Researcher: What surface does this antibody Fv cover on its target, a bacterial Rieske domain-containing protein?

The target sequence is: MKDGSRLNEVLLIRLESDALAPETRPYAPEGIVAYSAICTHEGCEVSAWRAEAKILECPCHASLFDPRDSARVVSGPARKRLSRLPLKIVDGALVAGGGFSGRVGFQPG

The starting design is: VH: EVQLVQSGAEVKKPGASVKVSCKASGYTYKDGQFHWVRQAPGQGLEWMGRITDADGETNYAQKFQGRVTMTRDTSISTAYMELSRLRSDDTAVYYCARNTLEYWGQGTLVTVSS VL: QSVLTQPPSVSEAPRQRVTISCSGSSSNIGRYVVHWYQQLPGKAPKLLIYYNNYRPAGVSDRFSGSKSGTSASLAISGLQSEDEADYYCAAWDSSTDGDVFGGGTKLTVL

The predicted pose of the binder on its target:
């Protein structure tokens, strides 16, 4: 579970539901979104959080992702948004509502 | 308090090379980037490129491709920019910047004159 | 010619409001966040606005940023003589695969 689990590493972020893009809301119960922590540029960990602007940053090459809009790229060399893990509430517990929305990380050729 | 301290001013002849250093302090994470931006006298800011701490990957503005080399030594938090085949229109203040151009060095004047 | 276009200069009286425009394209401002830098005479640039409209700690709320379509704007209210500086917009540009600056705008407070 140690090294192999990096590809399953997930960022959970609570946001205001009314700040979410319409396409993001169905996957974000109570404003909680989940994204892969693996940058789509070259697979570095998305390890920086800019709390005031609420922007996710991969510090390797400065790719920025907006969690309110399904982690779309808002700066830097990444070309694809982070993969989304849809969430739902089942019996009062927050659970995954399915698998990641796309392939995790960099997509080799 | 992040600080970037650059090497001192240089005077060079056309055709020579210059290497400017930039030492960063006051931050705690090892992964980030250094950017280099220059400003000719009376002119605007011109992005030259960046280098990534983690893997040393560089991305150069097309104008400088083939003449610029950016390197770094993460053990001393220092980045270097070397510009070769200098021309008089390379006279400028050269700035380093950290992260997404958030923190800036004091600038290094490079004068190219014959 | 700068990838991002700014007016070369603007001027306005003290205590008034001025705006500085920054025009780009779908490969930069239309897709990516905009930053603004203030450069006082003889000094290094300083981050003034980031991610379109956020201010770093220590930057007065007289400074504000906005973005619409492929254009961005910096607004400065309550103008003071110490606001005299050059102002630059910046953004990522996917067509050149790098950061780009506007040509800069010199603000004069008359």

Modeller: It covers a patch of loops and short strands. The heavy chain sits against the target loop from Pro59 to Ala62, while the light chain covers target residues from Arg50 to Ile55 and from Arg72 to Arg79. Numbering is sequential along each chain and follows no antibody scheme. Every structure and outcome here is computational, so each verdict rests on a prediction and not an assay.

Researcher: Heavy-chain Asn99, in CDR-H3, only grazes target Arg50. Does swapping Asn99 to Asp weaken the predicted hold?

Modeller: Yes, greatly. No reliable pose emerges, so the starting design remains the working design. Such slight contact doesn't explain the loss, though a new charge may be hard to accommodate here.

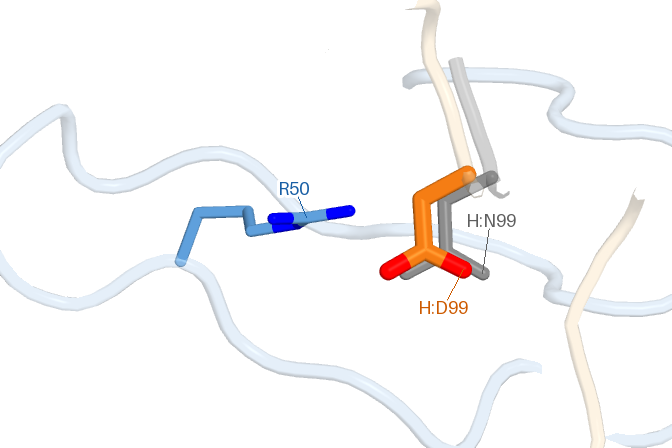
Heavy-chain Asn99 to Asp near target Arg50, with the old side chain gray, the new one orange and target residues blue. The close-ups each come from a single predicted structure, whose polar contacts are dashed; the description keeps to bonds found in a majority of the models.

Researcher: In CDR-H1, heavy-chain Tyr29 has no lasting target contact, while Gln33 hydrogen bonds to the backbone of target Pro59 and rests against Ala62. Would Tyr29 to Trp with Gln33 to Ile make predicted binding worse or better?

Modeller: Neither, so the working design stays. Trp29 also finds no lasting contact. Ile33 gives up the hydrogen bond and lies against target His61 and Ala62. Heavy-chain Thr52 loses its contacts with target Cys60, and light-chain Asp97 its salt bridge to target Arg79. The new packing may offset these losses.

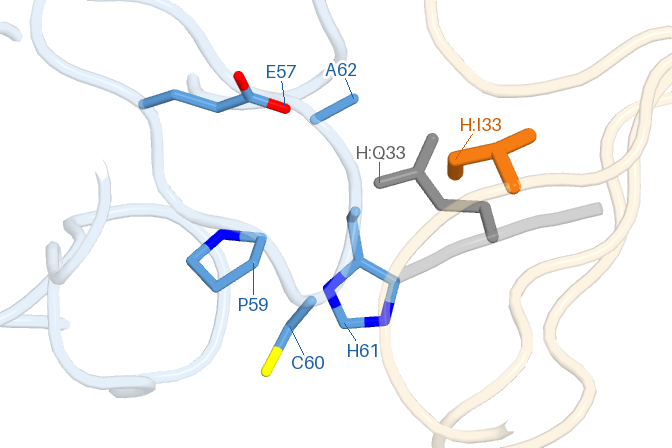
Heavy-chain Gln33 to Ile beside target Pro59, Cys60, His61 and Ala62.

Researcher: Light-chain Tyr32, in CDR-L1, lies against target Val74 and Ser75. What is the verdict on Tyr32 to Gln: help, hindrance or neither?

Modeller: A large predicted hindrance, and the swap is dropped. The complex has no dependable pose. A flexible amide probably cannot replace the broad ring that covers this strand.

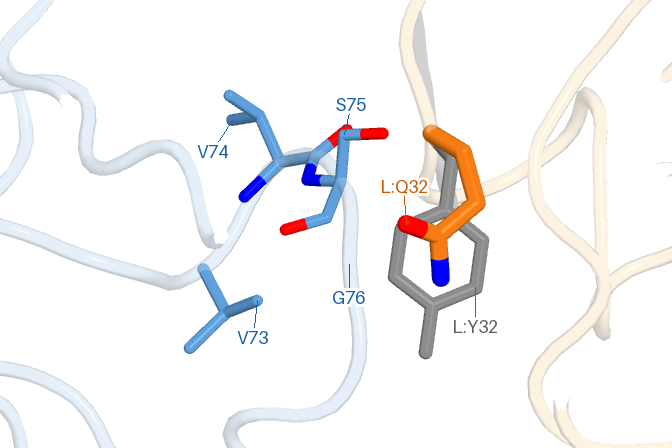
Light-chain Tyr32 to Gln beside target Val73, Val74, Ser75 and Gly76.

Researcher: Light-chain Tyr51 contacts target Arg50, Ala53, Ile55 and Leu64, and light-chain Tyr54 meets target Glu52 and Ala53. Light-chain Trp92 covers target Ser75, Gly76 and Pro77, hydrogen bonding to the Gly76 backbone. Do Tyr51 to Gln, Tyr54 to Trp and Trp92 to Gln together reduce the modelled hold?

Modeller: Yes, severely, and none is kept. The binder cannot be placed with confidence. Losing two aromatic surfaces is a plausible cause, but no single swap can be blamed.

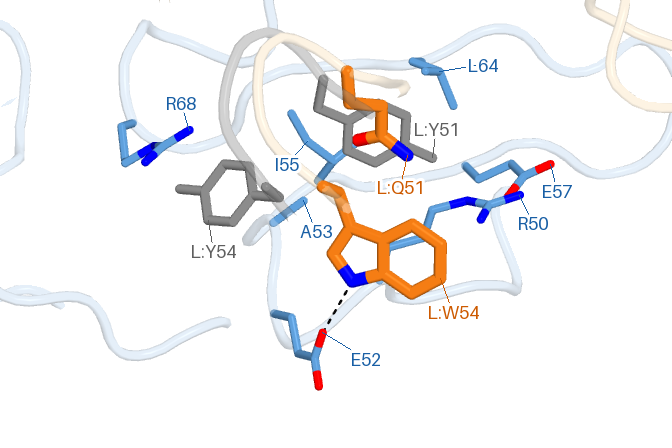
Light-chain Tyr51 to Gln and Tyr54 to Trp near target Arg50, Glu52, Ala53, Ile55 and Leu64.

Researcher: Heavy-chain Glu57, in CDR-H2, hydrogen bonds to target His61 but sits near the like charge of target Glu42. Would Glu57 to Ser be better or worse, combined with heavy-chain Tyr29 to Ser, which has no regular contact to lose, and light-chain Tyr54 to Asp, beside target Glu52 and Ala53?

Modeller: Far worse in the prediction, with no trustworthy pose, so the working design stands. Asp54 may be repelled by target Glu52, and Ser57 may be too short to reach His61, but these effects cannot be separated.

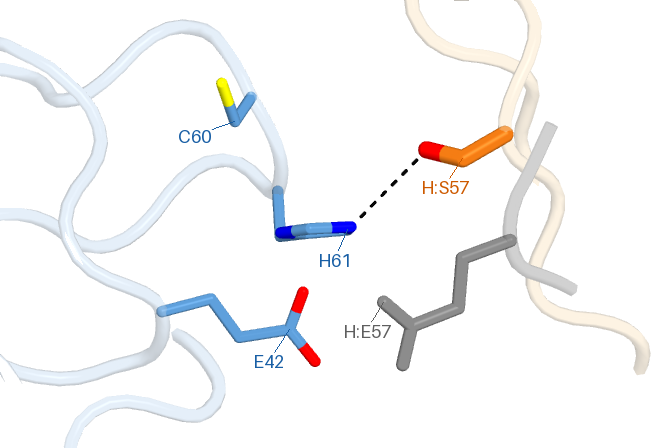
Heavy-chain Glu57 to Ser near target Glu42, Cys60 and His61.

Researcher: Heavy-chain Thr52, also in CDR-H2, touches target Cys60 and hydrogen bonds to its backbone. Is Thr52 to Ser a help, a hindrance or neither?

Modeller: A predicted help, and this becomes the working design. Ser52 keeps the hydrogen bond. Heavy-chain Ala54 now touches target Cys60, and heavy-chain Asp55 hydrogen bonds to target His61. Removing the methyl group while keeping the hydroxyl probably lets the loop settle closer.

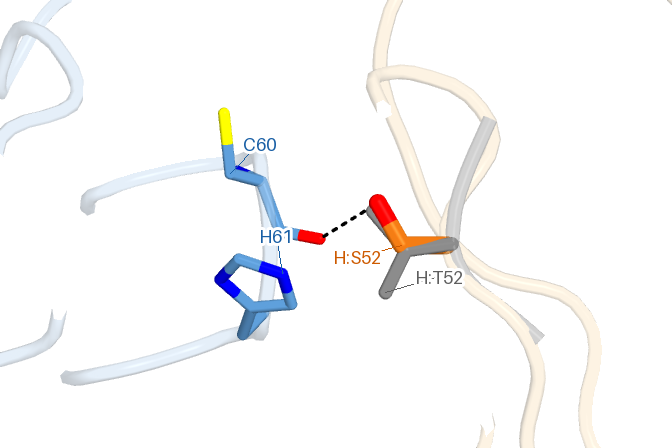
Heavy-chain Thr52 to Ser beside target Cys60 and His61.

Researcher: Heavy-chain Arg50 leans on target His61, and light-chain Trp92 spans target Ser75 to Pro77. Do Arg50 to His and Trp92 to Thr loosen the predicted hold?

Modeller: Yes, sharply, and both are discarded. No convincing pose remains. Each side chain gets shorter, so either could leave a gap. Both designs that replace Trp92 fare badly, which suggests its large ring matters, though neither changes it alone.

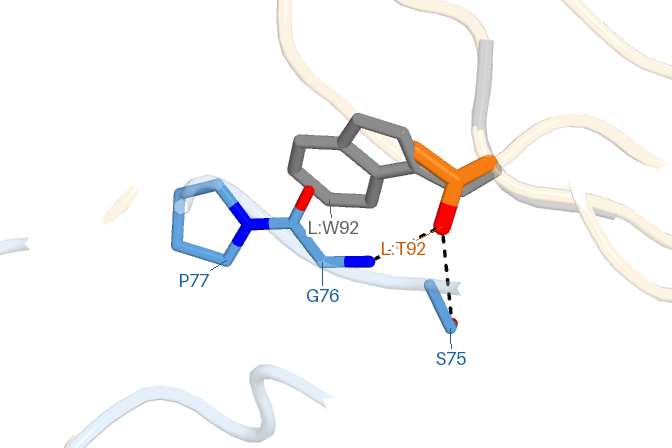
Light-chain Trp92 to Thr beside target Ser75, Gly76 and Pro77.

Researcher: In the working design, heavy-chain Gln33 bonds to the backbone of target Pro59 and touches His61 and Ala62, while heavy-chain Ala54 touches target Cys60. Would Gln33 to Val with Ala54 to His be worse or better?

Modeller: Better, as computed, and both swaps enter the working design. Val33 keeps only the His61 contact, while His54 reaches target Cys44 as well as Cys60. The imidazole may cover surface that alanine cannot reach, but the credit belongs to the pair.

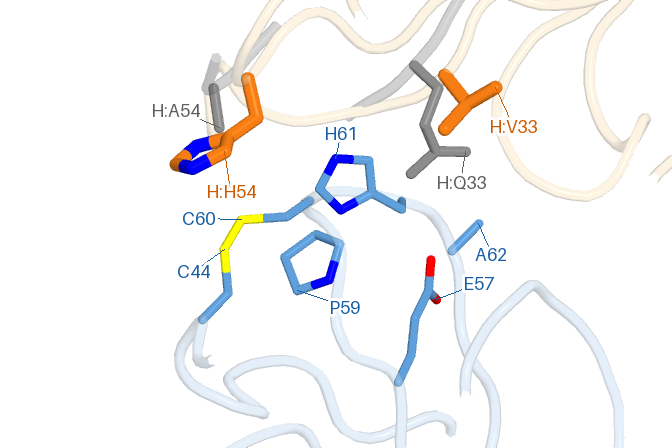
Heavy-chain Gln33 to Val and Ala54 to His near target Cys44, Pro59, Cys60, His61 and Ala62.

Researcher: Heavy-chain Thr100, in CDR-H3, now rests against target Leu64. What is the verdict on Thr100 to Asn?

Modeller: Neither help nor hindrance in the prediction, so Thr100 stays. Asn100 touches the same leucine and adds no hydrogen bond. One small polar residue seems to stand in for the other.

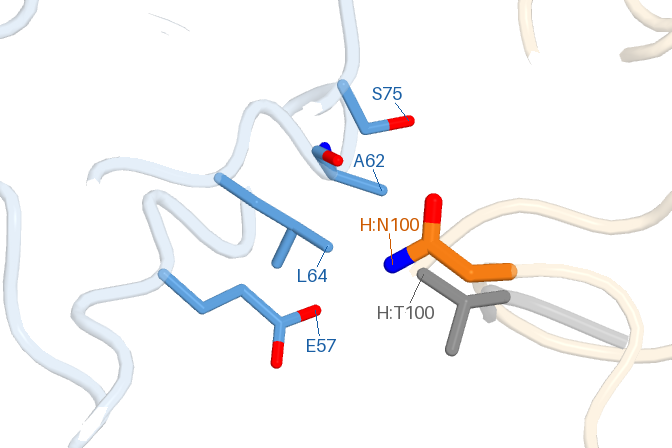
Heavy-chain Thr100 to Asn near target Ala62, Leu64 and Ser75.

Researcher: Heavy-chain Tyr29 now brushes target Ala48. Does Tyr29 to Ser, on its own, reduce the hold?

Modeller: No, the predicted hold is about the same, and Tyr29 stays. Ser29 just grazes target Pro59, so this position seems to contribute little here. That points toward the other swaps in the earlier design containing Ser29, although the background has since changed.

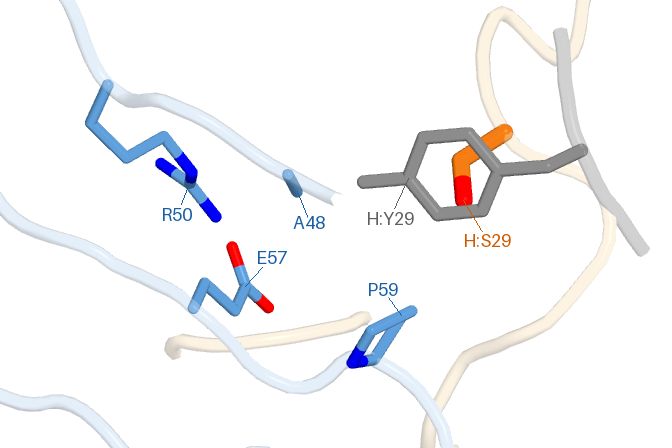
Heavy-chain Tyr29 to Ser near target Ala48 and Pro59.

Researcher: Light-chain Val33 sits against target Val74, and their backbones share a hydrogen bond. Would Val33 to Tyr make binding worse or better?

Modeller: Neither is predicted, and the working design is unchanged. Tyr33 keeps both contacts and adds a hydrogen bond to target Asp66, while light-chain Lys67 comes near the like charge of target Arg72. These may cancel, or the backbone pairing may simply matter more than the side chain.

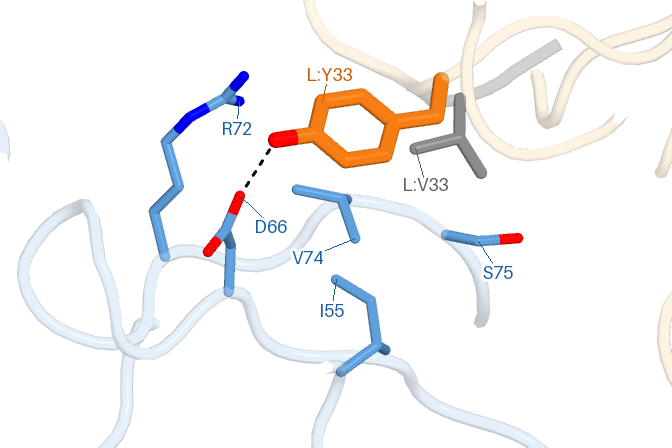
Light-chain Val33 to Tyr near target Asp66, Arg72 and Val74.

Researcher: Heavy-chain Glu57 still bonds to and touches target His61, close to Glu42. Light-chain Tyr51 lies across target Arg50, Ala53, Ile55 and Leu64. Do Glu57 to Gln and Tyr51 to Trp help or hinder?

Modeller: Neither, in the model, so they are not adopted. Gln57 replaces the repulsion with a hydrogen bond to Glu42 and still touches His61, but no longer bonds to it. Trp51 covers the same residues as tyrosine. This looks like an even trade.

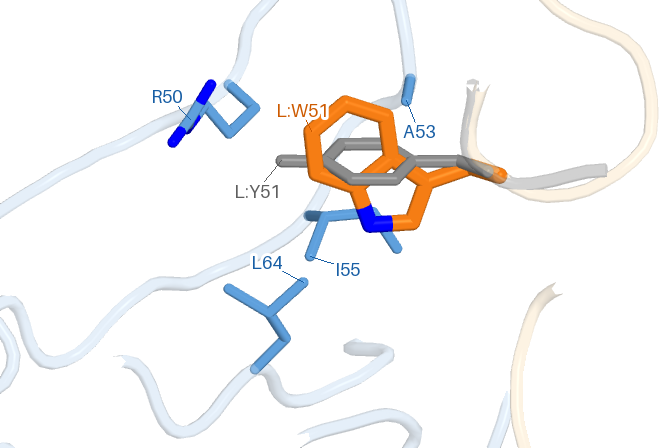
Light-chain Tyr51 to Trp beside target Arg50, Ala53, Ile55 and Leu64.

Researcher: At that same light-chain position in CDR-L2, does Tyr51 to Thr weaken the hold?

Modeller: No, the computed hold hardly changes, and Tyr51 stays. Thr51 touches only target Ile55. Light-chain Tyr50 picks up target Ala53, while light-chain Tyr32 loses target Ser75. The neighbouring tyrosine may compensate, and position 51 appears not to need a ring.

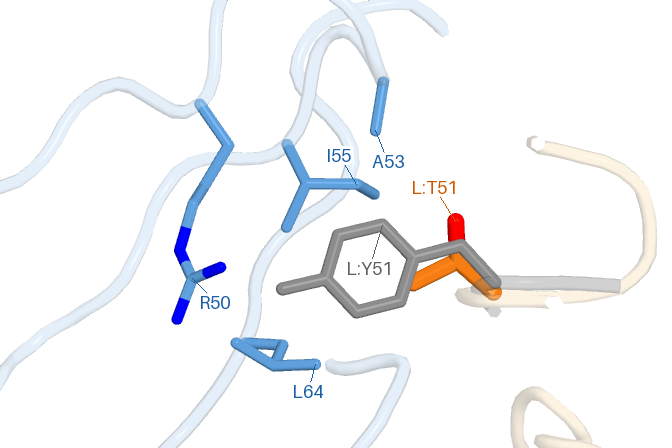
Light-chain Tyr51 to Thr near target Arg50, Ala53, Ile55 and Leu64.

Researcher: Heavy-chain Tyr29 still has only its faint contact with target Ala48. Would Tyr29 to Thr be worse or better?

Modeller: Predicted binding is much the same, so the swap is left out. Thr29 makes no persistent contact, which again suggests a tolerant position at the rim.

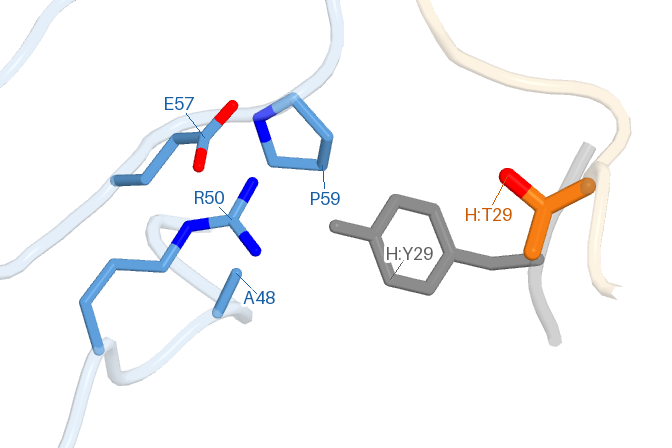
Heavy-chain Tyr29 to Thr near target Ala48 and Pro59.

Researcher: Heavy-chain Asp53 and light-chain Asp99 have no stable target contact, and heavy-chain Thr100 touches target Leu64. What is the verdict on Asp53 to Thr, Asp99 to Phe and Thr100 to Asn together?

Modeller: A predicted help, and all three join the working design. Thr53 still makes no lasting contact, and Phe99 only skims target Ser75. Asn100 keeps Leu64 and now hydrogen bonds to target Ser75 and the Ala62 backbone. Heavy-chain Tyr29 bonds to the backbone of target Ser47, heavy-chain Gly32 pairs backbones with target Pro59, and heavy-chain Arg50 touches target Pro77. Since Asn100 alone makes no difference, replacing one or both aspartates probably matters, perhaps by letting the loops reseat.

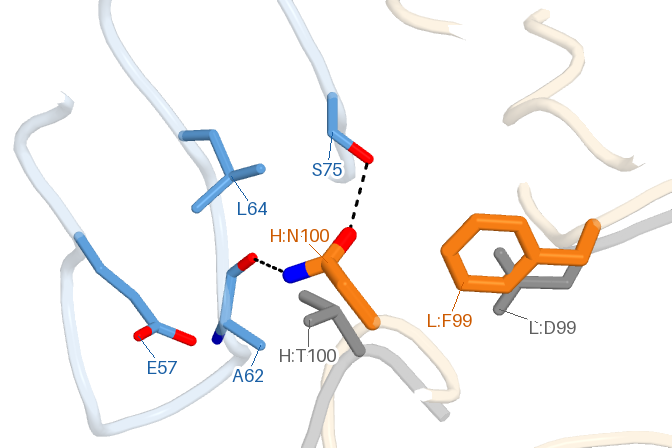
Heavy-chain Thr100 to Asn and light-chain Asp99 to Phe near target Ala62, Leu64 and Ser75.

Researcher: Which design is best overall?

Modeller: That last one, which has a confident modelled interface and is predicted to bind far better than the start. It carries heavy-chain Gln33 to Val, Thr52 to Ser, Asp53 to Thr, Ala54 to His and Thr100 to Asn, plus light-chain Asp99 to Phe.

Its sequence is: VH: EVQLVQSGAEVKKPGASVKVSCKASGYTYKDGVFHWVRQAPGQGLEWMGRISTHDGETNYAQKFQGRVTMTRDTSISTAYMELSRLRSDDTAVYYCARNNLEYWGQGTLVTVSS VL: QSVLTQPPSVSEAPRQRVTISCSGSSSNIGRYVVHWYQQLPGKAPKLLIYYNNYRPAGVSDRFSGSKSGTSASLAISGLQSEDEADYYCAAWDSSTDGFVFGGGTKLTVL

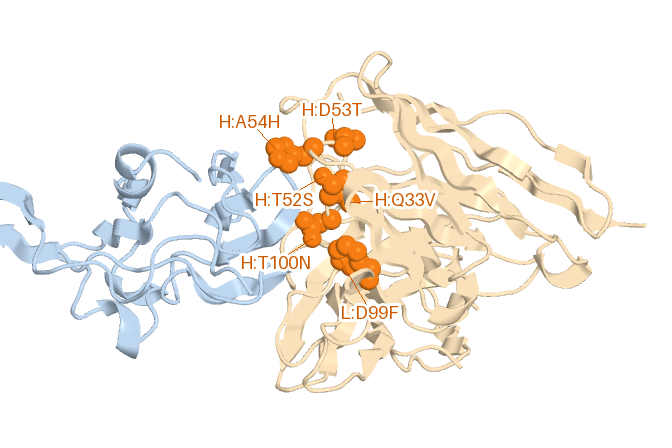
The whole final complex, with the target pale blue, the binder pale orange and side chains that differ from the start as orange spheres.

Researcher: So what does this target want from a binder?

Modeller: The predictions favor a close fit around target Pro59 to Ala62. On the heavy chain, that means a small hydroxyl at position 52 for the Cys60 backbone, Val33 together with His54, and hydrogen bond partners for His61 at 55 and 57. Heavy-chain Asn100 links target Ala62 and Ser75 when accompanied by heavy-chain Thr53 and light-chain Phe99.

On the light chain, they favor an aromatic ring at 32 over target Val74 and Ser75, backbone pairing at 33, and probably Trp92 over target Ser75 to Pro77. Light-chain Asp97 supplies a salt bridge to target Arg79. Heavy-chain 29 and light-chain 51 accept both large and small side chains.

The clearest things to avoid are aspartate at heavy-chain 99 and glutamine at light-chain 32. Shortening light-chain Trp92 or heavy-chain Arg50, or placing an acid at light-chain 54, also looks risky, although that evidence comes only from combined swaps.